# Mutating a nanobody against a DUF6673 family protein

Target, a DUF6673 family protein from Eubacteriales (possibly one domain of it): MAIIKINEVEFEYNALDAAAVEKTETAMDKVIAEASEIKADKSLKLSQAIRAICGTVFECFNALFGEGTDKKVFGESCDMGKALDAFGQLTNQIKTANAGIEVESIVQKYMPNRQQRRAGKK

Starting nanobody: EVKLVESGGGLVQPGGSLRLSCAASGSDTYLLGMGWYRQTPGKQRDLVADIGRRGSTIYGDSVKGRFTISRDNTKNTVYLQMNSLKPEDTAVYYCYGRTREFDRYWGQGTQVTVSS

The site is mostly helical, with acidic E34, E37 and E59, basic K23, K30 and R51, and small A27, G55 and A63. All structures and changes in binding here are computed, not measured. Numbering is sequential along each chain, not an antibody scheme. Mutated positions are always the binder's, and the starting nanobody is the first running best.

## 1. Positions 30, 56 and 98

Binder Y30 hydrogen-bonds to target D41, while S56 and R98 engage target E34. What's the verdict on Y to N at position 30, S to V at 56 and R to I at 98?

Prediction: Very unfavourable, with much weaker binding. No reliable pose emerges. Losing both partners of target E34 may contribute.

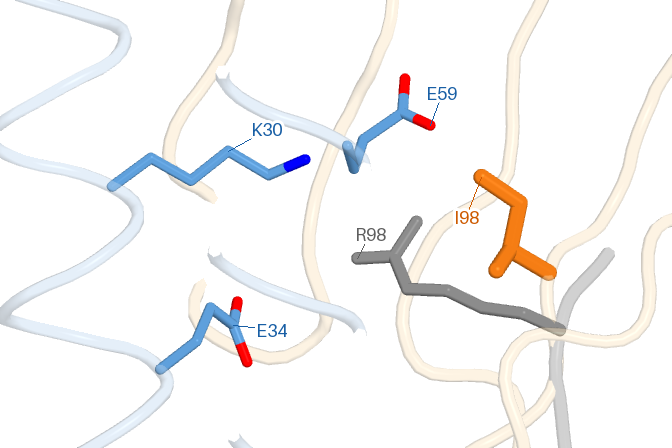
R to I at 98 near target K30, E34 and E59, with the old side chain gray, the new orange and the target blue. Only one of the repeated predictions is pictured each time, with dashes for its possible hydrogen bonds; the text counts only contacts that most of the models share.

## 2. Positions 52, 98, 101 and 102

Binder G52 grazes target E34, R98 pairs with it, E101 pairs with target R51, and F102 rests against target G55 and F58. Say we engineer G to A at position 52, R to L at 98, E to L at 101 and F to Y at 102. Gain, loss or no real change?

Prediction: A large loss. Placement is uncertain; removing CDR3 salt bridges without replacement is a possible cause.

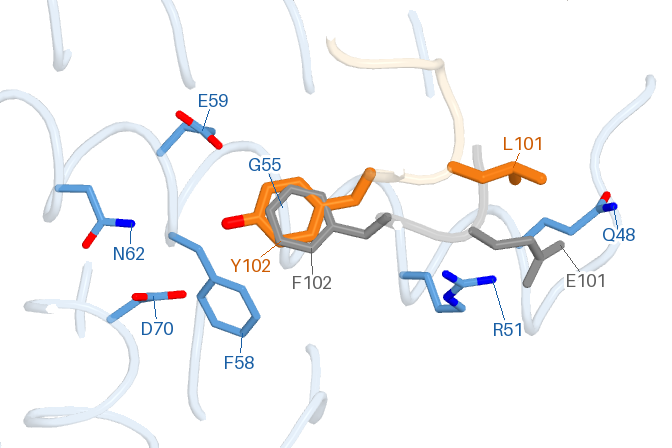
F to Y at 102 and E to L at 101 near target Q48, R51 and F58.

## 3. Positions 30, 54 and 102

Binder Y30, R54 and F102 touch target D41, E37 and F58, respectively. For tighter binding, is Y to F at position 30, R to K at 54 and F to G at 102 worth synthesizing?

Prediction: No, it probably binds worse. Phenylalanine lacks tyrosine's hydrogen-bonding hydroxyl, but without a dependable pose the cause stays open.

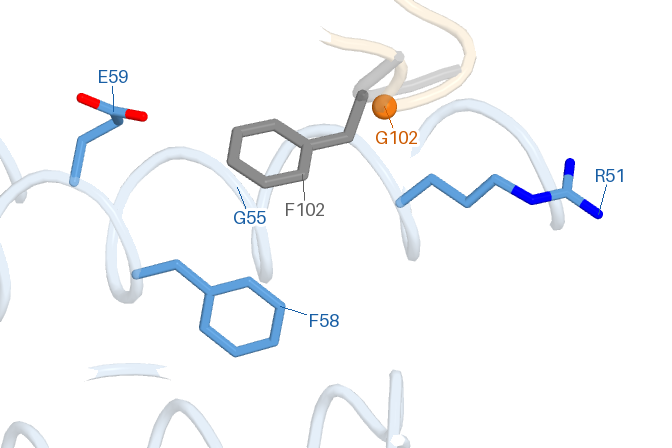
F to G at 102 near target R51, G55 and F58.

## 4. Positions 54, 98 and 101

Binder R54 leans on target E37, while R98 and E101 pair with target E34 and R51. Is the variant with R to G at position 54, R to P at 98 and E to A at 101 tighter or looser than the running best?

Prediction: Much looser. Docking is unresolved. Charges disappear, and proline may distort CDR3.

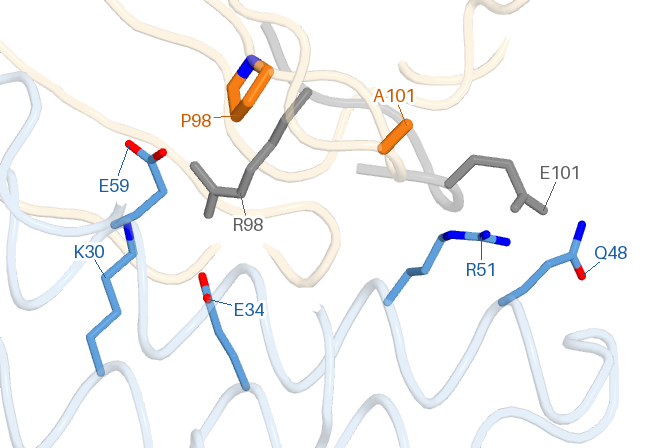
R to P at 98 and E to A at 101 near target E34, R51 and E59.

## 5. Positions 58, 59, 96 and 100

Binder I58 nestles against target T26 and A27, Y59 brushes target K23, Y96 hydrogen-bonds to target E59, and R100 touches target L44. How does affinity change with I to W at position 58, Y to V at 59, Y to R at 96 and R to Y at 100?

Prediction: Affinity falls. No trustworthy pose results; tryptophan may be too bulky at 58.

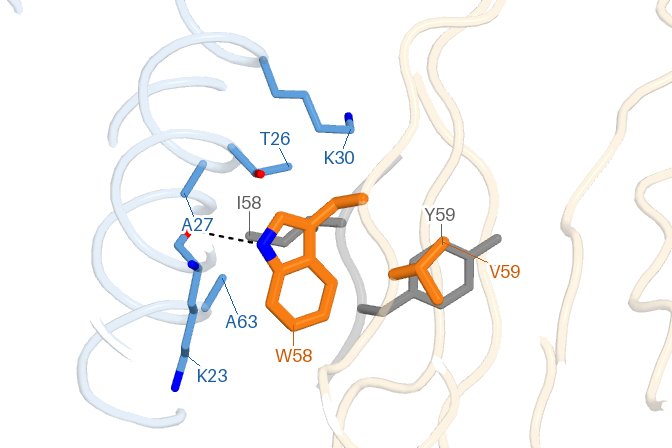
I to W at 58 and Y to V at 59 near target K23, T26 and A27.

## 6. Positions 56, 58 and 98

Binder S56 and R98 engage target E34, and I58 covers target A27. Is S to D at position 56, I to L at 58 and R to Y at 98 better, worse or the same for binding?

Prediction: Far worse. The pose is uncertain, but aspartate might repel target E34.

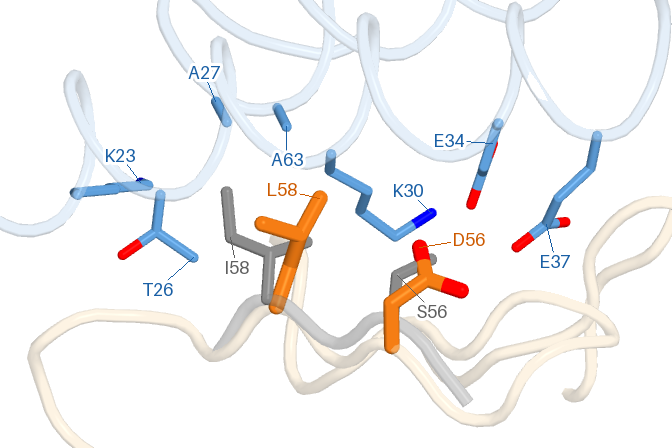
I to L at 58 and S to D at 56, overlaid on the earlier pose near target A27, K30 and E34.

## 7. Positions 52, 54 and 102

Binder G52 skims target E34, R54 touches target E37, and F102 lies against target R51, G55, F58 and E59. What's the verdict on G to S at position 52, R to K at 54 and F to Q at 102?

Prediction: Favourable; binding improves, making this the running best. Binder S52 hydrogen-bonds to target E37, and K54 adds a backbone-mediated bond there. These plausibly outweigh Q102's smaller footprint and binder S56's lost bond to target E34.

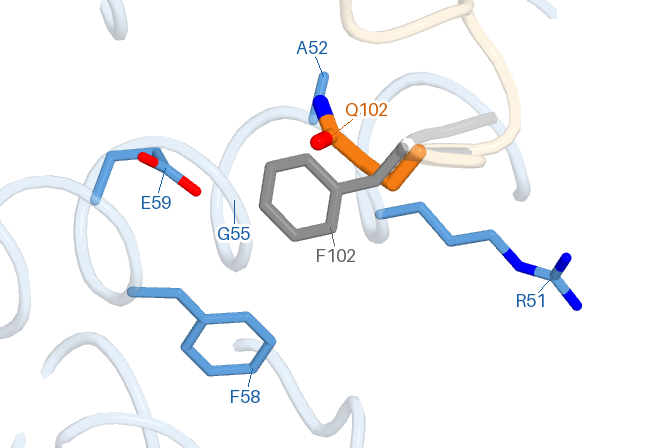
F to Q at 102 near target R51, G55 and F58.

## 8. Positions 30, 58 and 59

Binder Y30 bonds to target D41, I58 covers target T26 and A27, and Y59 grazes target K23. Say we introduce Y to R at position 30, I to T at 58 and Y to W at 59. Gain, loss or neither?

Prediction: A large loss, with no settled pose. Smaller, polar threonine may cover the helix poorly.

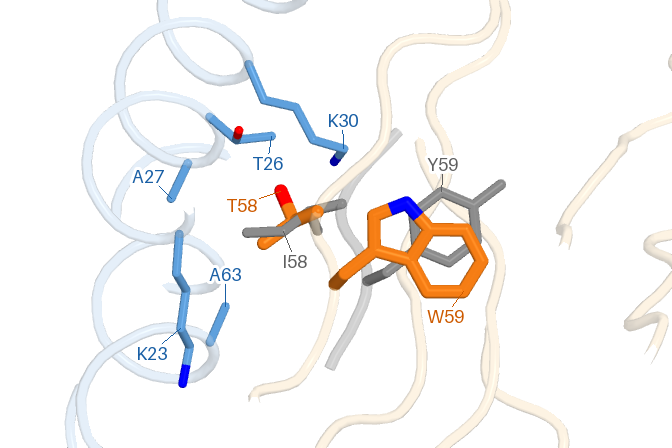
I to T at 58 and Y to W at 59 near target K23, T26 and A27.

## 9. Positions 33, 57 and 98

Binder G33 lacks steady contact, T57 brushes target T26, and R98 bridges target E34 and E59. Is G to S at position 33, T to I at 57 and R to L at 98 worth making?

Prediction: No, it probably binds far worse. Placement is unreliable; the acidic patch may be left short of positive partners.

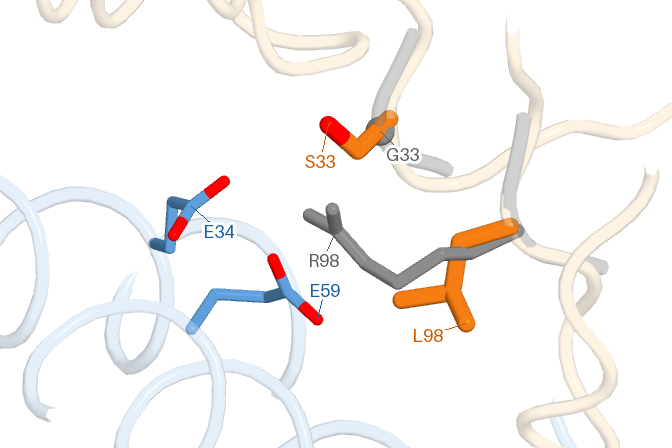
R to L at 98 and G to S at 33, overlaid on the earlier pose near target E34 and E59.

## 10. Positions 59, 98 and 100

Binder Y59 skims target K23, R98 pairs with target E34 and E59, and R100 touches target L44 and Q48. Is Y to R at position 59, R to L at 98 and R to L at 100 tighter or looser?

Prediction: Much looser, without a credible pose. CDR3 loses positive charge, which the new arginine may be too distant to replace.

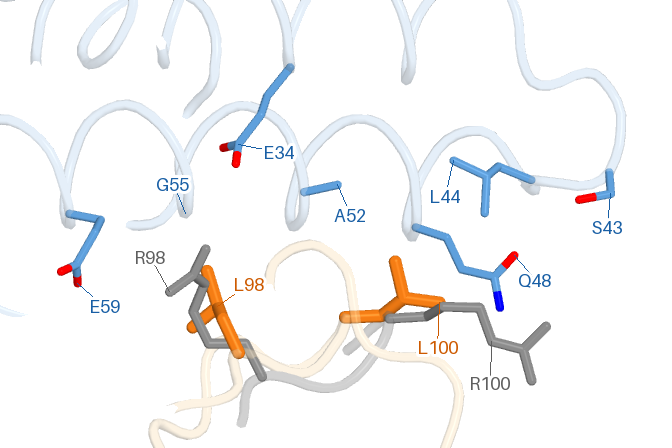
R to L at 100 and 98 near target E34, L44 and E59.

## 11. Positions 30, 52 and 104

Binder Y30 and S52 hydrogen-bond to target D41 and E37, and R104 pairs with target E59 and D70. How does affinity respond to Y to M at position 30, S to F at 52 and R to G at 104?

Prediction: It falls. Binder F52 spreads over target K30, A33, E34 and E37, but the pose shifts. Binder M30 and G104 make no steady contact, and I58 leaves target T26 and A27. The new packing apparently cannot repay these losses.

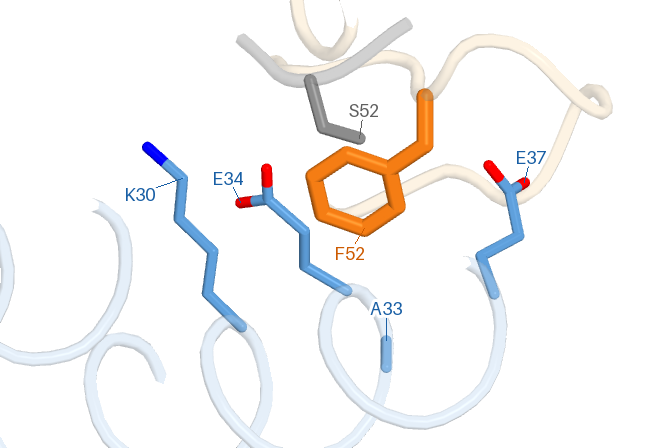
S to F at 52 near target K30, A33, E34 and E37.

## 12. Positions 58, 96 and 101

Binder I58 covers target A27, Y96 bonds to target E59, and E101 pairs with target R51. Is I to D at position 58, Y to K at 96 and E to Y at 101 better, worse or the same?

Prediction: Far worse. No pose is convincing; burying aspartate at 58 could be costly.

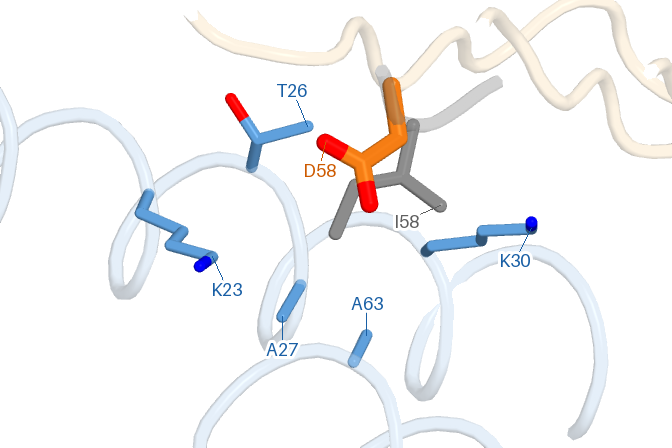
I to D at 58 near target T26, A27 and K30.

## 13. Positions 32, 56, 98 and 101

Binder L32 touches target A52, S56 touches target K30, R98 bridges target E34 and E59, and E101 pairs with target R51. What's the verdict on L to R at position 32, S to I at 56, R to L at 98 and E to Y at 101?

Prediction: Favourable; binding improves, and this becomes the running best. Binder R32 meets target I38 and pairs with target D41. Binder I56 packs against target K30, L98 against target E59, and Y101 against target L44 and Q48. Earlier L98 variants fare badly, so perhaps R32 restores positive charge near the acidic helix, though no mutation is tested alone.

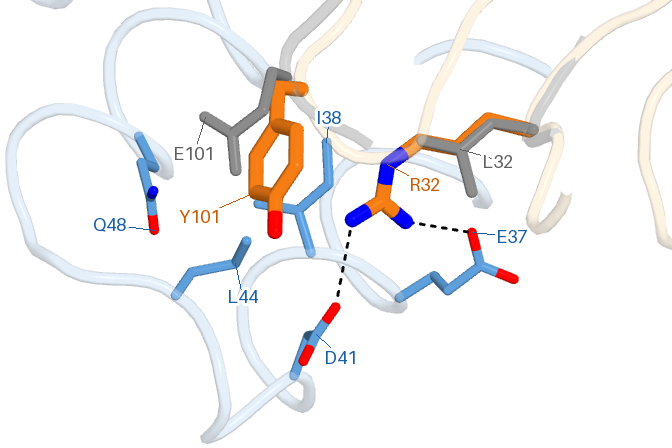
E to Y at 101 and L to R at 32 near target I38, D41 and L44, with the old binder overlaid on the new pose.

## 14. Positions 33, 102 and 104

Binder G33 has no steady partner, Q102 touches target A52 and G55, and R104 pairs with target E59 and E67. Say we engineer G to S at position 33, Q to G at 102 and R to K at 104. Gain, loss or neither?

Prediction: A gain, carried forward. Binder S33 hydrogen-bonds to target K30, K104 keeps target E67, and G102 makes little contact. Framework Y37 and Q44 now bond to the target's backbone, suggesting better seating. S33 and G102 each appear in earlier losses, so context seems important.

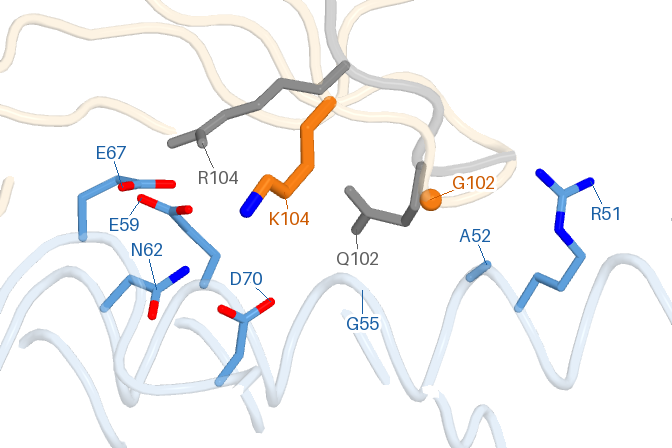
Q to G at 102 and R to K at 104 near target G55, E59 and E67.

## 15. Positions 30, 56 and 96

Binder Y30 and Y96 only brush target E37 and E59, while I56 rests on target K30. Is Y to V at position 30, I to P at 56 and Y to D at 96 worth synthesizing?

Prediction: No, it probably binds worse. Binder P56 keeps its contact and V30 has none steady. Binder D96 sits near target E59, a likely repulsion, and framework Y37 loses its backbone bond.

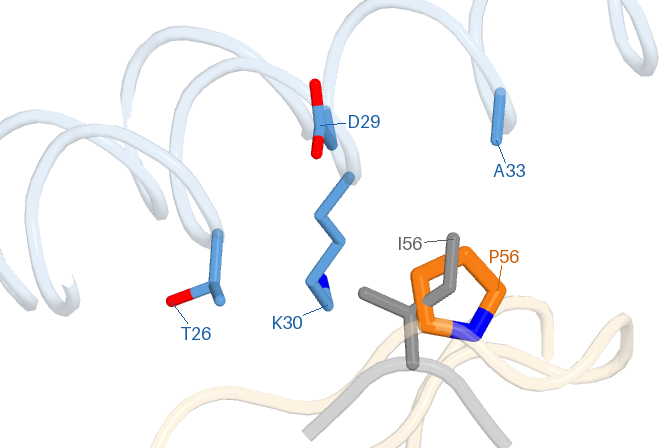
I to P at 56 near target T26, K30 and A33.

## 16. Positions 32, 33 and 100

Binder R32 and R100 now pair with target E37 and D41, and S33 bonds to target K30. Is R to K at position 32, S to K at 33 and R to W at 100 tighter or looser?

Prediction: Much looser, with no dependable pose. Lysine at 33 might crowd and repel target K30.

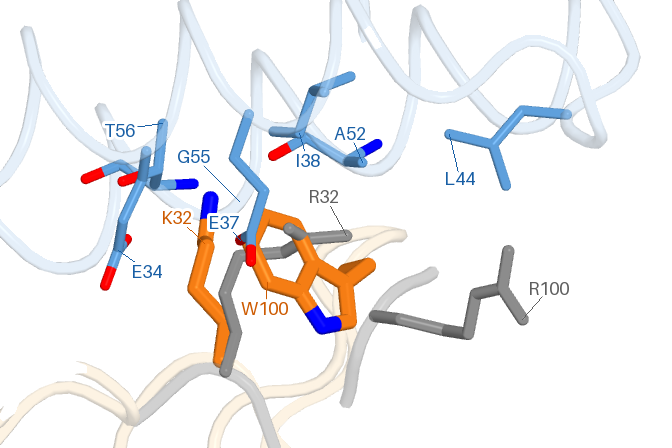
R to W at 100 and R to K at 32, overlaid on the earlier pose near target E37, I38 and L44.

## 17. Positions 57, 58 and 99

Binder T57 grazes target T26, I58 covers target K23, T26, A27 and K30, and T99 lacks steady contact. How does affinity change with T to I at position 57, I to L at 58 and T to G at 99?

Prediction: It rises, giving a new running best. Binder L58 keeps target K23, T26 and A27, I57 and G99 remain peripheral, and K54 gains packing on target E37. Salt bridges from binder R32 to target E37 and binder R100 to target D41 disappear, so contacts do not clearly explain the gain.

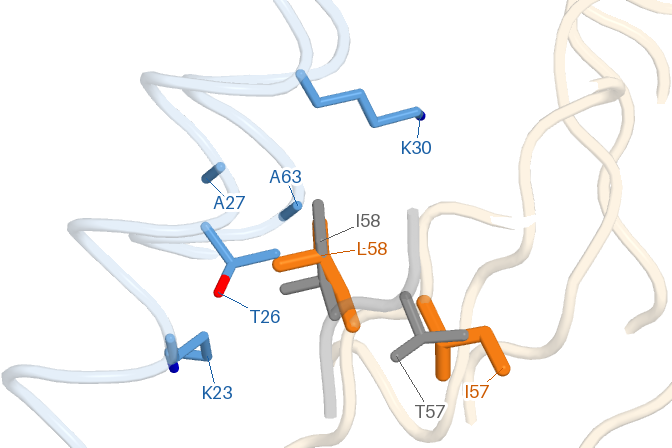
I to L at 58 and T to I at 57 near target K23, T26 and A27.

## What the target wants

Variant 17 is the overall best, with a confidently modelled interface and predicted binding far better than the start.

Final nanobody: EVKLVESGGGLVQPGGSLRLSCAASGSDTYLRSMGWYRQTPGKQRDLVADISRKGIILYGDSVKGRFTISRDNTKNTVYLQMNSLKPEDTAVYYCYGLGRYGDKYWGQGTQVTVSS

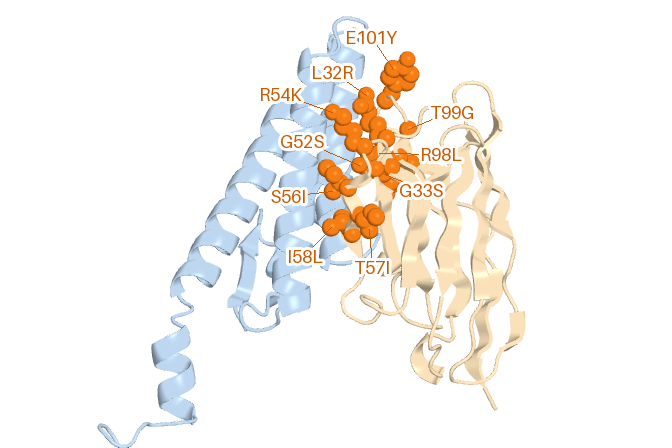
The final complex, target pale blue and binder pale orange, with changed side chains as orange spheres.

The predictions favor positive binder residues facing the target's acids: R32 at E34, K54 at E37, and K104 at E67 and D70. Target K30 suits a small hydrogen-bonding residue at 33, aspartate at 50 and packing from 56. Medium aliphatic side chains fit at 58, against target K23, T26 and A27, and at 98, against target G55 and E59. Tyrosine at 101 covers target L44 and Q48, while framework Y37, Q44, R45 and L47 hold the target's N62 to E67 stretch.

Since mutations always come in groups, the cautions are inferences: the predictions disfavor polar or very bulky residues at 58, charges at 96, lysine at 33, and removing R98 without another positive partner for the acidic helix.